# Side-chain substitutions in a minibinder against a Bacteroidota DUF6194 domain-containing protein

Target, a DUF6194 domain-containing protein from Bacteroidota: MSIEEITAYISSSFEDVNVTEANNDLFFFYREEKMMPFATIVTSDNDFDNASQLNRKGFFRLNIGIDKTNFITEFNDIELKKGIGAYLNSGLDFSVENVLMPHPVYCAMYWVCIVNPHKENMLKLKPHLDVAYSIAVKRQNKA

Starting minibinder: MTAKEEFEEVKKKVNGFSNNKEKKKFLRSLMDELFDRVDDDDDDDPIFELLQFIFFYLHFKFR

The two are predicted to dock like this:
């Protein structure tokens, strides 16, 4: 799927989604939230987030901020590790297309990701998007 | 102190560094320290919320 198709899918699937662009990356916020997106699309590597090799033509990564319970359910055969980039030496190939995996840098925050997702995988991604969206709604409703 | 109030103090400390390399180094070191303190079984742990604030700040400001 293209970035435009994924953006349209998320914006039509959930109420009150605001999309912000910064440095060619997209950030999906609930309502007036400005600090904590529930999903992002990144299009390039940087000095600490480069395991997905996004500097290939037409490559991007969809990132989704879920919770511990859903993260463990999705990755029940992987030992949880703490710290930024804890999975970089895990033997996982973070550059593979269309494979849902722990976020290479922010998995300790229960972020998951997929490089260049295919349309048929949106059925697997929707439950994670639902979780991320519901977290954002709950955070907005707190005092 | 709330996580948001602690994050405002973190931003003040970050502004004391002269370049982005030192700012990123401070933020990454602080996140590692907070991961050692966070209670993984407490969904309402303010340390986890502070980690989220720092994570997004690092991503937005210092990519």

The structures here were computed rather than measured, so read every effect on binding as a prediction.

Design 1. Phe55→Leu and Phe60→Val, both in the binder's third helix, left the modelled interaction about as strong as at the start. Leu55 still lay against target Tyr106 but exchanged Trp111 for Met109, while Val60 kept target Phe27 and lost Ala22 and Phe29. Smaller hydrophobic side chains seemed tolerable here, but the starting sequence remained the current lead.

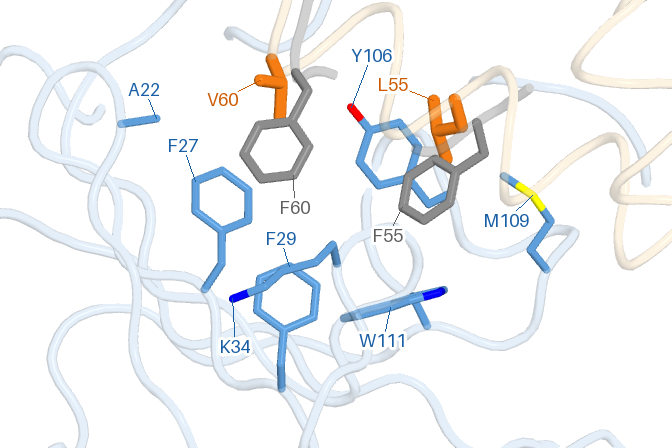
Phe55→Leu and Phe60→Val near target Phe27, Phe29, Tyr106 and Trp111, with old side chains gray, new ones orange and target residues blue. Here and below, any dashes link polar atoms that lie close in one sampled model; the discussion ignores those that don't recur across predictions.

Design 2. With Leu51→Ile in helix 3 and Arg63→Lys at the C-terminus, the modelled interaction hardly changed, and neither was kept. Ile51 settled against target Met109, which leucine had only grazed. Lys63 preserved the salt bridge to target Asp25 and the hydrogen bonds to Ser44, as another long, positive side chain might, though it lost Asn46.

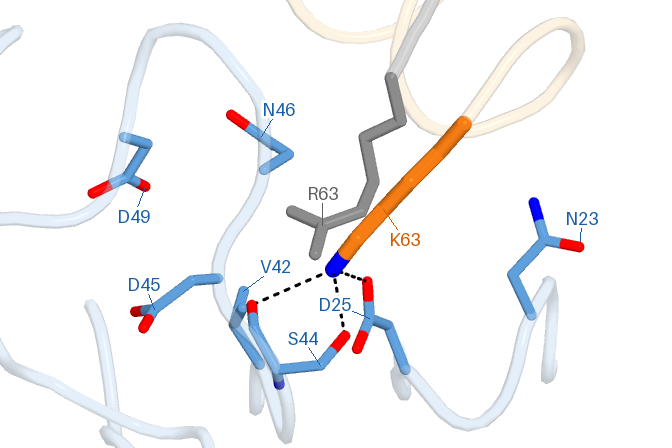
Arg63→Lys beside target Asp25, Ser44 and Asn46.

Design 3. Phe35→Val in helix 2 and Gln52→Asn in helix 3 made no appreciable difference to the modelled interaction. Both shorter side chains lost target Met109 but kept their other partners. Binder Met31 gained target Tyr106 and binder Glu49 formed a salt bridge with target Arg139, perhaps in compensation. The current lead stood.

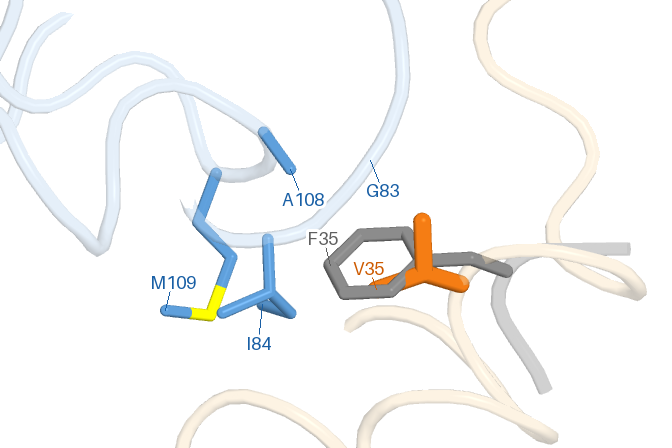
Phe35→Val with target Gly83, Ile84, Ala108 and Met109.

Design 4. After Phe53→Trp in helix 3, the modelled interaction stayed level with the current lead's. The larger ring rested on the same target residues, Met35 and Met36, and binder Phe60 lost target Ala22. The extra aromatic surface found no new partner and was not retained.

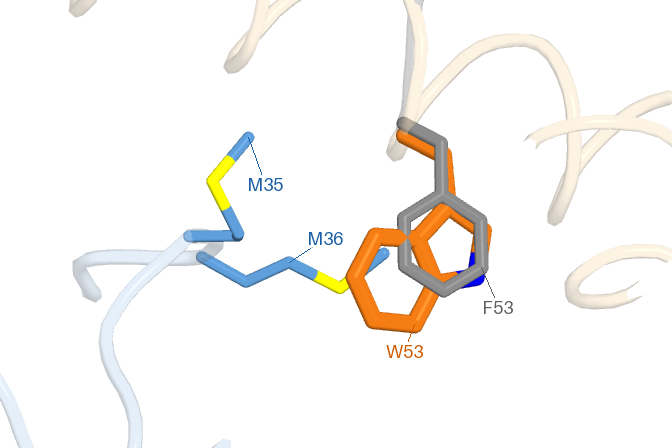
Phe53→Trp next to target Met35 and Met36.

Design 5. Asp32→Asn and Phe35→Ile, both in helix 2, left the modelled strength essentially unchanged. Asn32 hydrogen-bonded to the backbone of target Ile84, a residue the aspartate had scarcely reached, and Ile35 traded target Met109 for Lys82. Binder Asp40 switched its hydrogen bond from the backbone of target Lys68 to Tyr110. The gains and losses may have cancelled, and the pair was dropped.

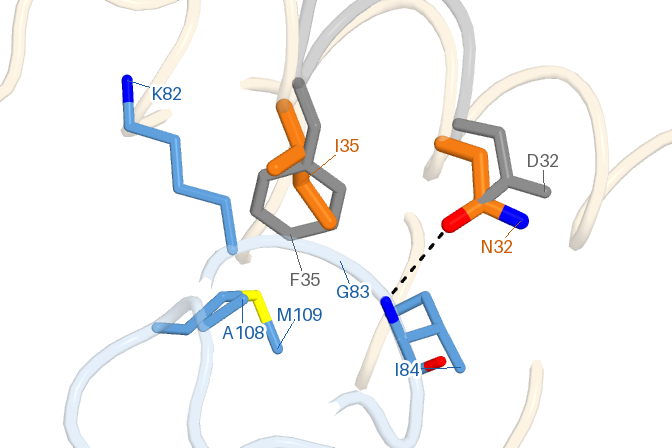
Asp32→Asn and Phe35→Ile near target Lys82, Ile84 and Met109.

Design 6. Combining Phe35→Leu with Phe48→Met in helix 3 gave a modelled interaction much like the current lead's, so neither went forward. Leu35 lost target Met109, Met48 lost target Tyr110, and binder Asp40 gave up its salt bridge to target Lys82. Binder Met31 now reached target Tyr106 and Met109, possibly making up for the missing rings.

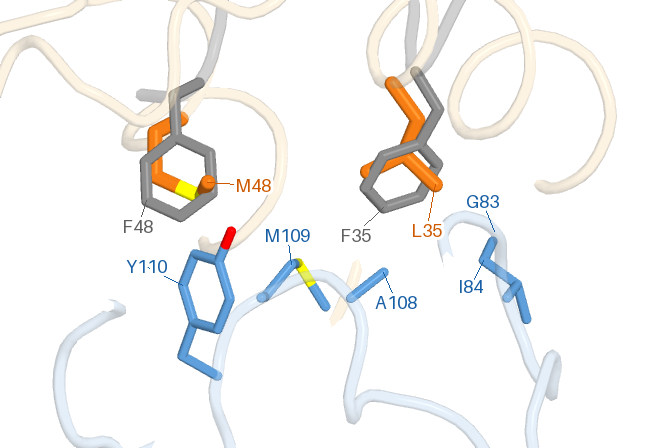
Phe35→Leu and Phe48→Met with target Ile84, Met109 and Tyr110.

Design 7. Arg63→Lys alone made the modelled interaction neither noticeably stronger nor weaker. Lysine reproduced arginine's contacts with target Asp25, Ser44 and Asn46, suggesting that either positive group suited this polar patch. Arginine stayed.

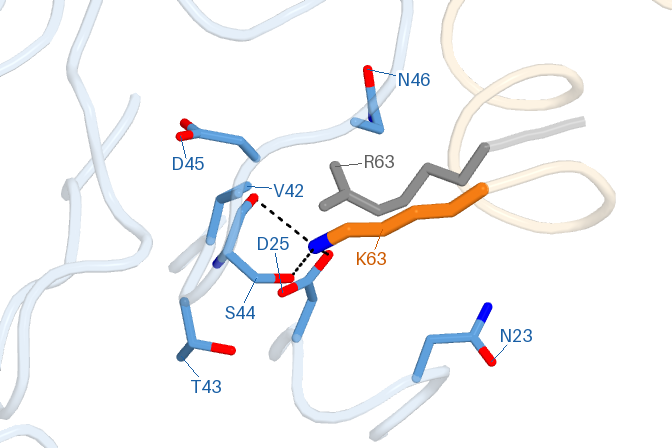
Arg63→Lys among target Asp25, Val42, Ser44 and Asn46.

Design 8. Asp41→Glu, in the loop between helices 2 and 3, had little effect on the modelled interaction and was set aside. Both acids formed a salt bridge with target Lys68, whose flexible side chain could probably accommodate the extra methylene.

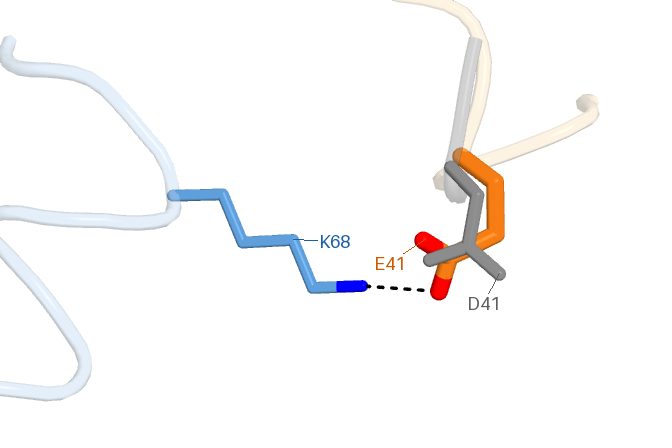
Asp41→Glu beside target Lys68.

Design 9. When Phe53→Trp was paired with Phe60→Tyr, the modelled interaction held steady. Trp53 again covered target Met35 and Met36. Tyr60 kept target Phe27 but lost Ala22 and Phe29, and its hydroxyl made no hydrogen bond to the target. The current lead kept both phenylalanines.

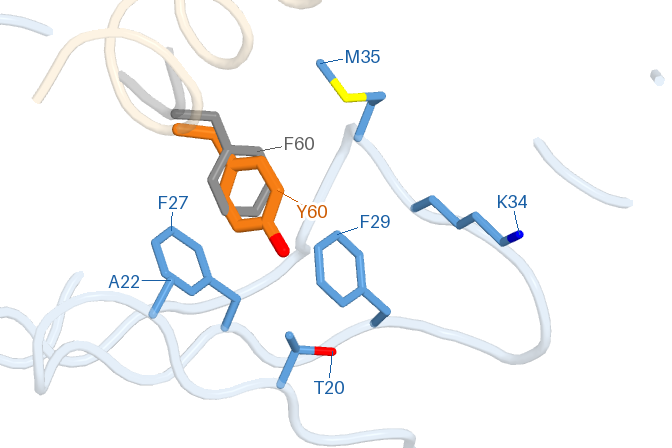
Phe60→Tyr near target Ala22, Phe27 and Phe29.

Design 10. Asp40→Tyr in the loop and Glu49→Ala in helix 3 left the modelled strength roughly where it was, and neither was adopted. Tyr40 could not form a salt bridge with target Lys82, but it still lay against that residue and added a hydrogen bond to the Gly83 backbone, plausibly an even exchange. Binder position 49 only brushed target Met36 before and after.

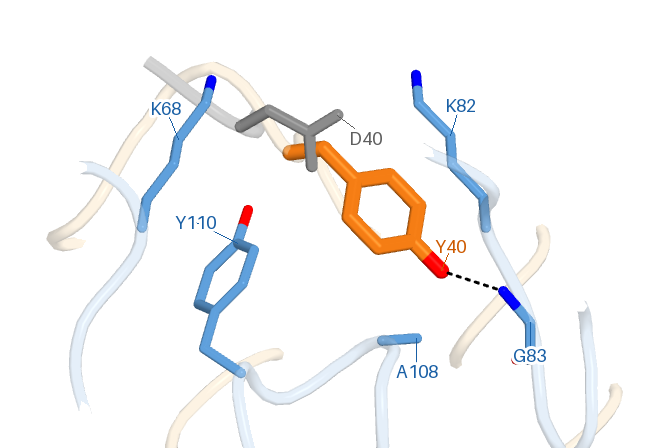
Asp40→Tyr with target Lys68, Lys82 and Gly83.

Design 11. Phe35→Leu with Gln52→Trp produced no real shift in the modelled interaction. Leu35 again lost target Met109, while Trp52, for all its bulk, touched the same target Met36 and Met109 as glutamine. Binder Asp40 gained a hydrogen bond to target Tyr110 but lost its polar links to Lys68 and Lys82. The starting sequence was still the current lead.

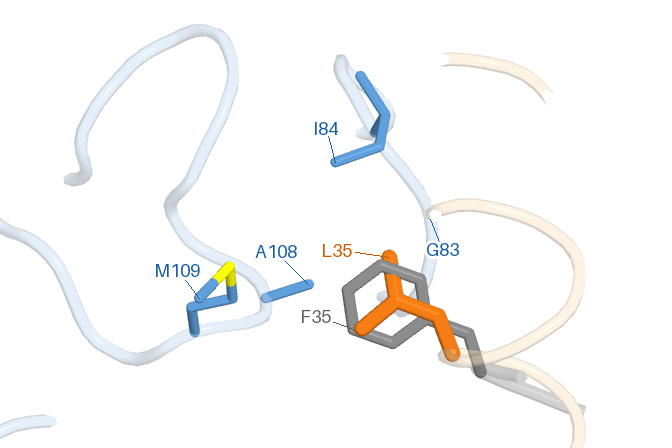
Phe35→Leu beside target Gly83, Ile84, Ala108 and Met109.

Design 12. Arg28→Phe and Phe35→Val, both in helix 2, made the modelled interaction stronger, and this design became the current lead. Arg28 had leaned on target Phe48, whereas Phe28 spanned target Phe48 and Ile84. Val35 kept target Ile84 and Ala108 but lost Gly83 and Met109. Nearby, binder Lys24 gained target Phe48 and binder Met31 gained target Tyr106, although binder Leu58 came away from target Phe48. An aromatic ring probably suited this hydrophobic surface better than a charged group. Valine had brought no gain in design 3, which hinted at Phe28 as the cause, but neither substitution was tested alone.

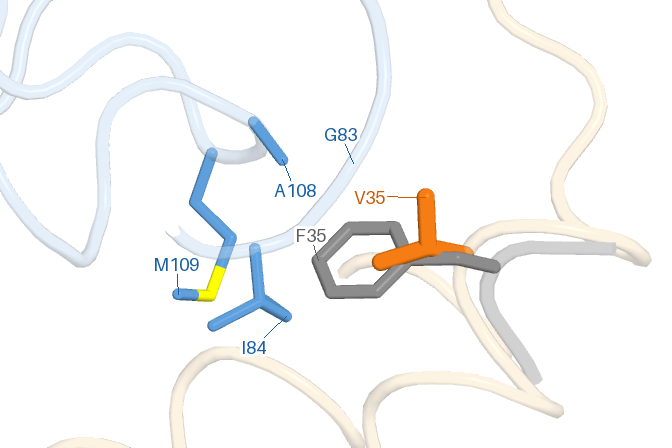
Phe35→Val near target Gly83, Ile84, Ala108 and Met109.

Design 13. Made on the new lead, the loop substitution Asp44→Glu left the modelled interaction about the same and was not kept. The salt bridge to target Lys142 persisted. As at binder position 41, the length of the acid seemed unimportant.

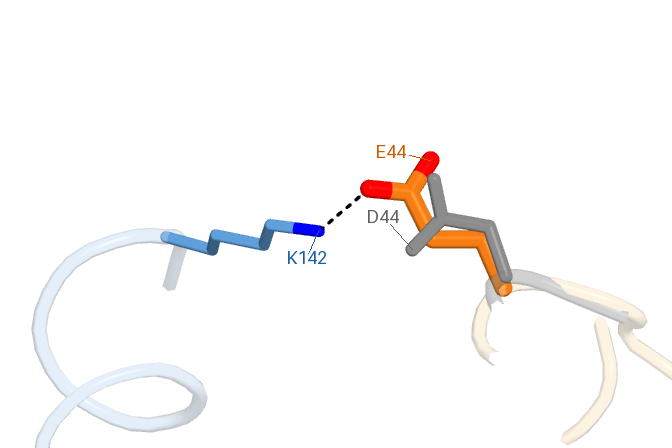
Asp44→Glu next to target Lys142.

Design 14. With Phe55→Trp, the modelled strength remained close to the current lead's. Either ring contacted target Tyr106, Met109 and Trp111. The neighbouring binder Phe56 moved from target Met36 and Trp111 to Phe27 and Phe29, so the added bulk appeared mainly to redistribute packing. Phe55 was retained.

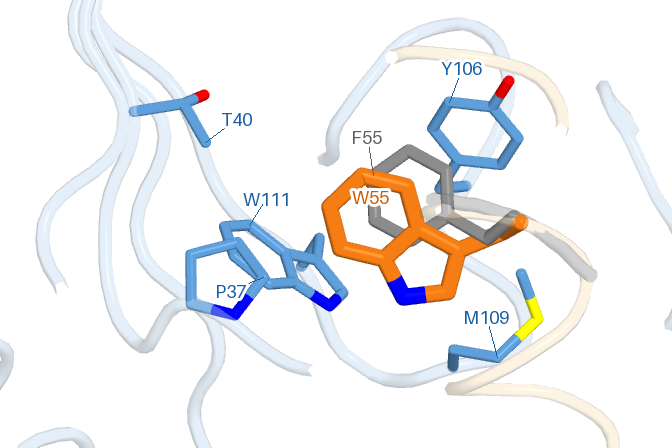
Phe55→Trp among target Tyr106, Met109 and Trp111.

Design 15. Phe53→Leu, together with Phe62→Tyr in the C-terminal tail, scarcely altered the modelled interaction, and the current lead stood. Leu53 kept target Met35 and Met36, suggesting that these methionines did not require an aromatic partner. Binder position 62 stayed at the fringe, with only a glancing approach to target Phe48.

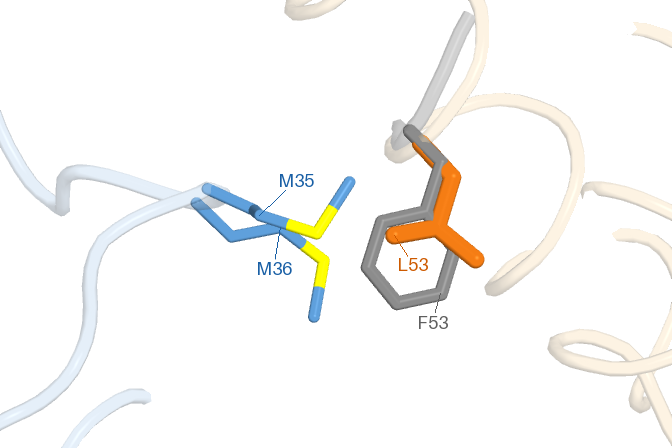
Phe53→Leu with target Met35 and Met36.

Design 16. His59→Asp in helix 3 made the modelled interaction far stronger and was carried into the current lead. Histidine had touched target Phe27 and hydrogen-bonded to Asp25. Aspartate kept Phe27 and turned to target Tyr106, with both packing and a hydrogen bond. A carboxylate is a good acceptor for a tyrosine hydroxyl, which may explain much of the gain. The surroundings also shifted: binder Phe28 reached target Val105, and target Arg139 gained a salt bridge from binder Glu49 and contact with binder Phe53. Binder Phe56 and Phe60 lost some packing.

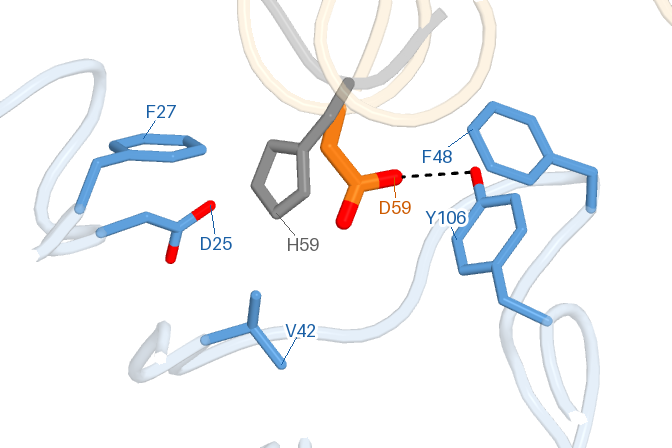
His59→Asp near target Asp25, Phe27 and Tyr106.

Design 17. Lys25→Gln in helix 2 left the modelled interaction virtually unchanged and was not adopted. Neither side chain made lasting contact with the target, so removing the charge presumably had little to disturb.

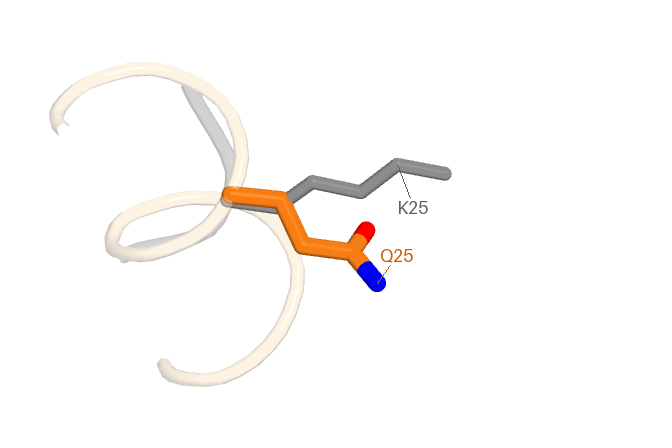
Lys25→Gln, with no target residue near enough to be drawn.

Design 18. After Asp59→Ile, the modelled interaction became far weaker, so the current lead kept aspartate. Isoleucine still touched target Phe27 and Tyr106, but its side chain could not hydrogen-bond. The links from binder Phe28 to target Val105, binder Glu49 to target Arg139 and binder Gln52 to target Met109 also disappeared. Binder Phe56 and Phe60 recovered their earlier packing, which evidently did not make up the loss. This supported the inference that position 59 needed a good partner for the tyrosine hydroxyl.

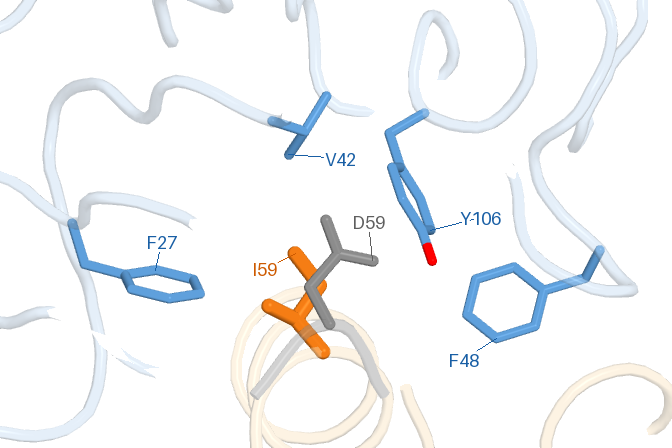
Asp59→Ile beside target Phe27, Val42, Phe48 and Tyr106.

The best overall was design 16, which carried Arg28→Phe, Phe35→Val and His59→Asp. Its interface was predicted with confidence, and its modelled interaction was far stronger than the starting minibinder's.

Final sequence: MTAKEEFEEVKKKVNGFSNNKEKKKFLFSLMDELVDRVDDDDDDDPIFELLQFIFFYLDFKFR

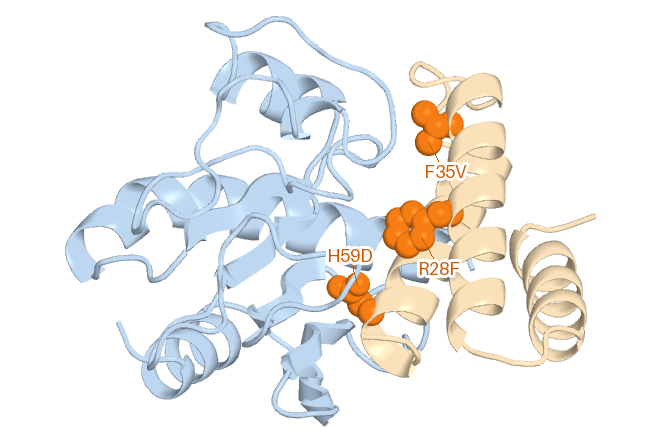
The whole final complex, with the target pale blue, the binder pale orange and the side chains from Arg28→Phe, Phe35→Val and His59→Asp as orange spheres.

For this target, the predictions most clearly favored aspartate at binder position 59, hydrogen-bonded to target Tyr106 and lying against Phe27. They also favored an aromatic residue at 28 combined with a small hydrophobic one at 35, together covering target Phe48, Ile84, Val105 and Ala108. Helix 3 supplied a broad hydrophobic face, with binder Phe48, Phe53, Phe55, Phe56 and Phe60 against the target's methionines and aromatic rings. Complementary charges surrounded it: binder acids at 41, 44 and 49 met target Lys68, Lys142 and Arg139, while binder Lys24 met target Asp47 and binder Arg63 met target Asp25 and Asp49.

The change to avoid, by these predictions, was giving up the carboxylate at 59 for a purely hydrophobic side chain such as isoleucine. Tryptophan at 52, 53 or 55 and like-for-like charge swaps at 41, 44 or 63 were tolerated but brought no expected gain in binding.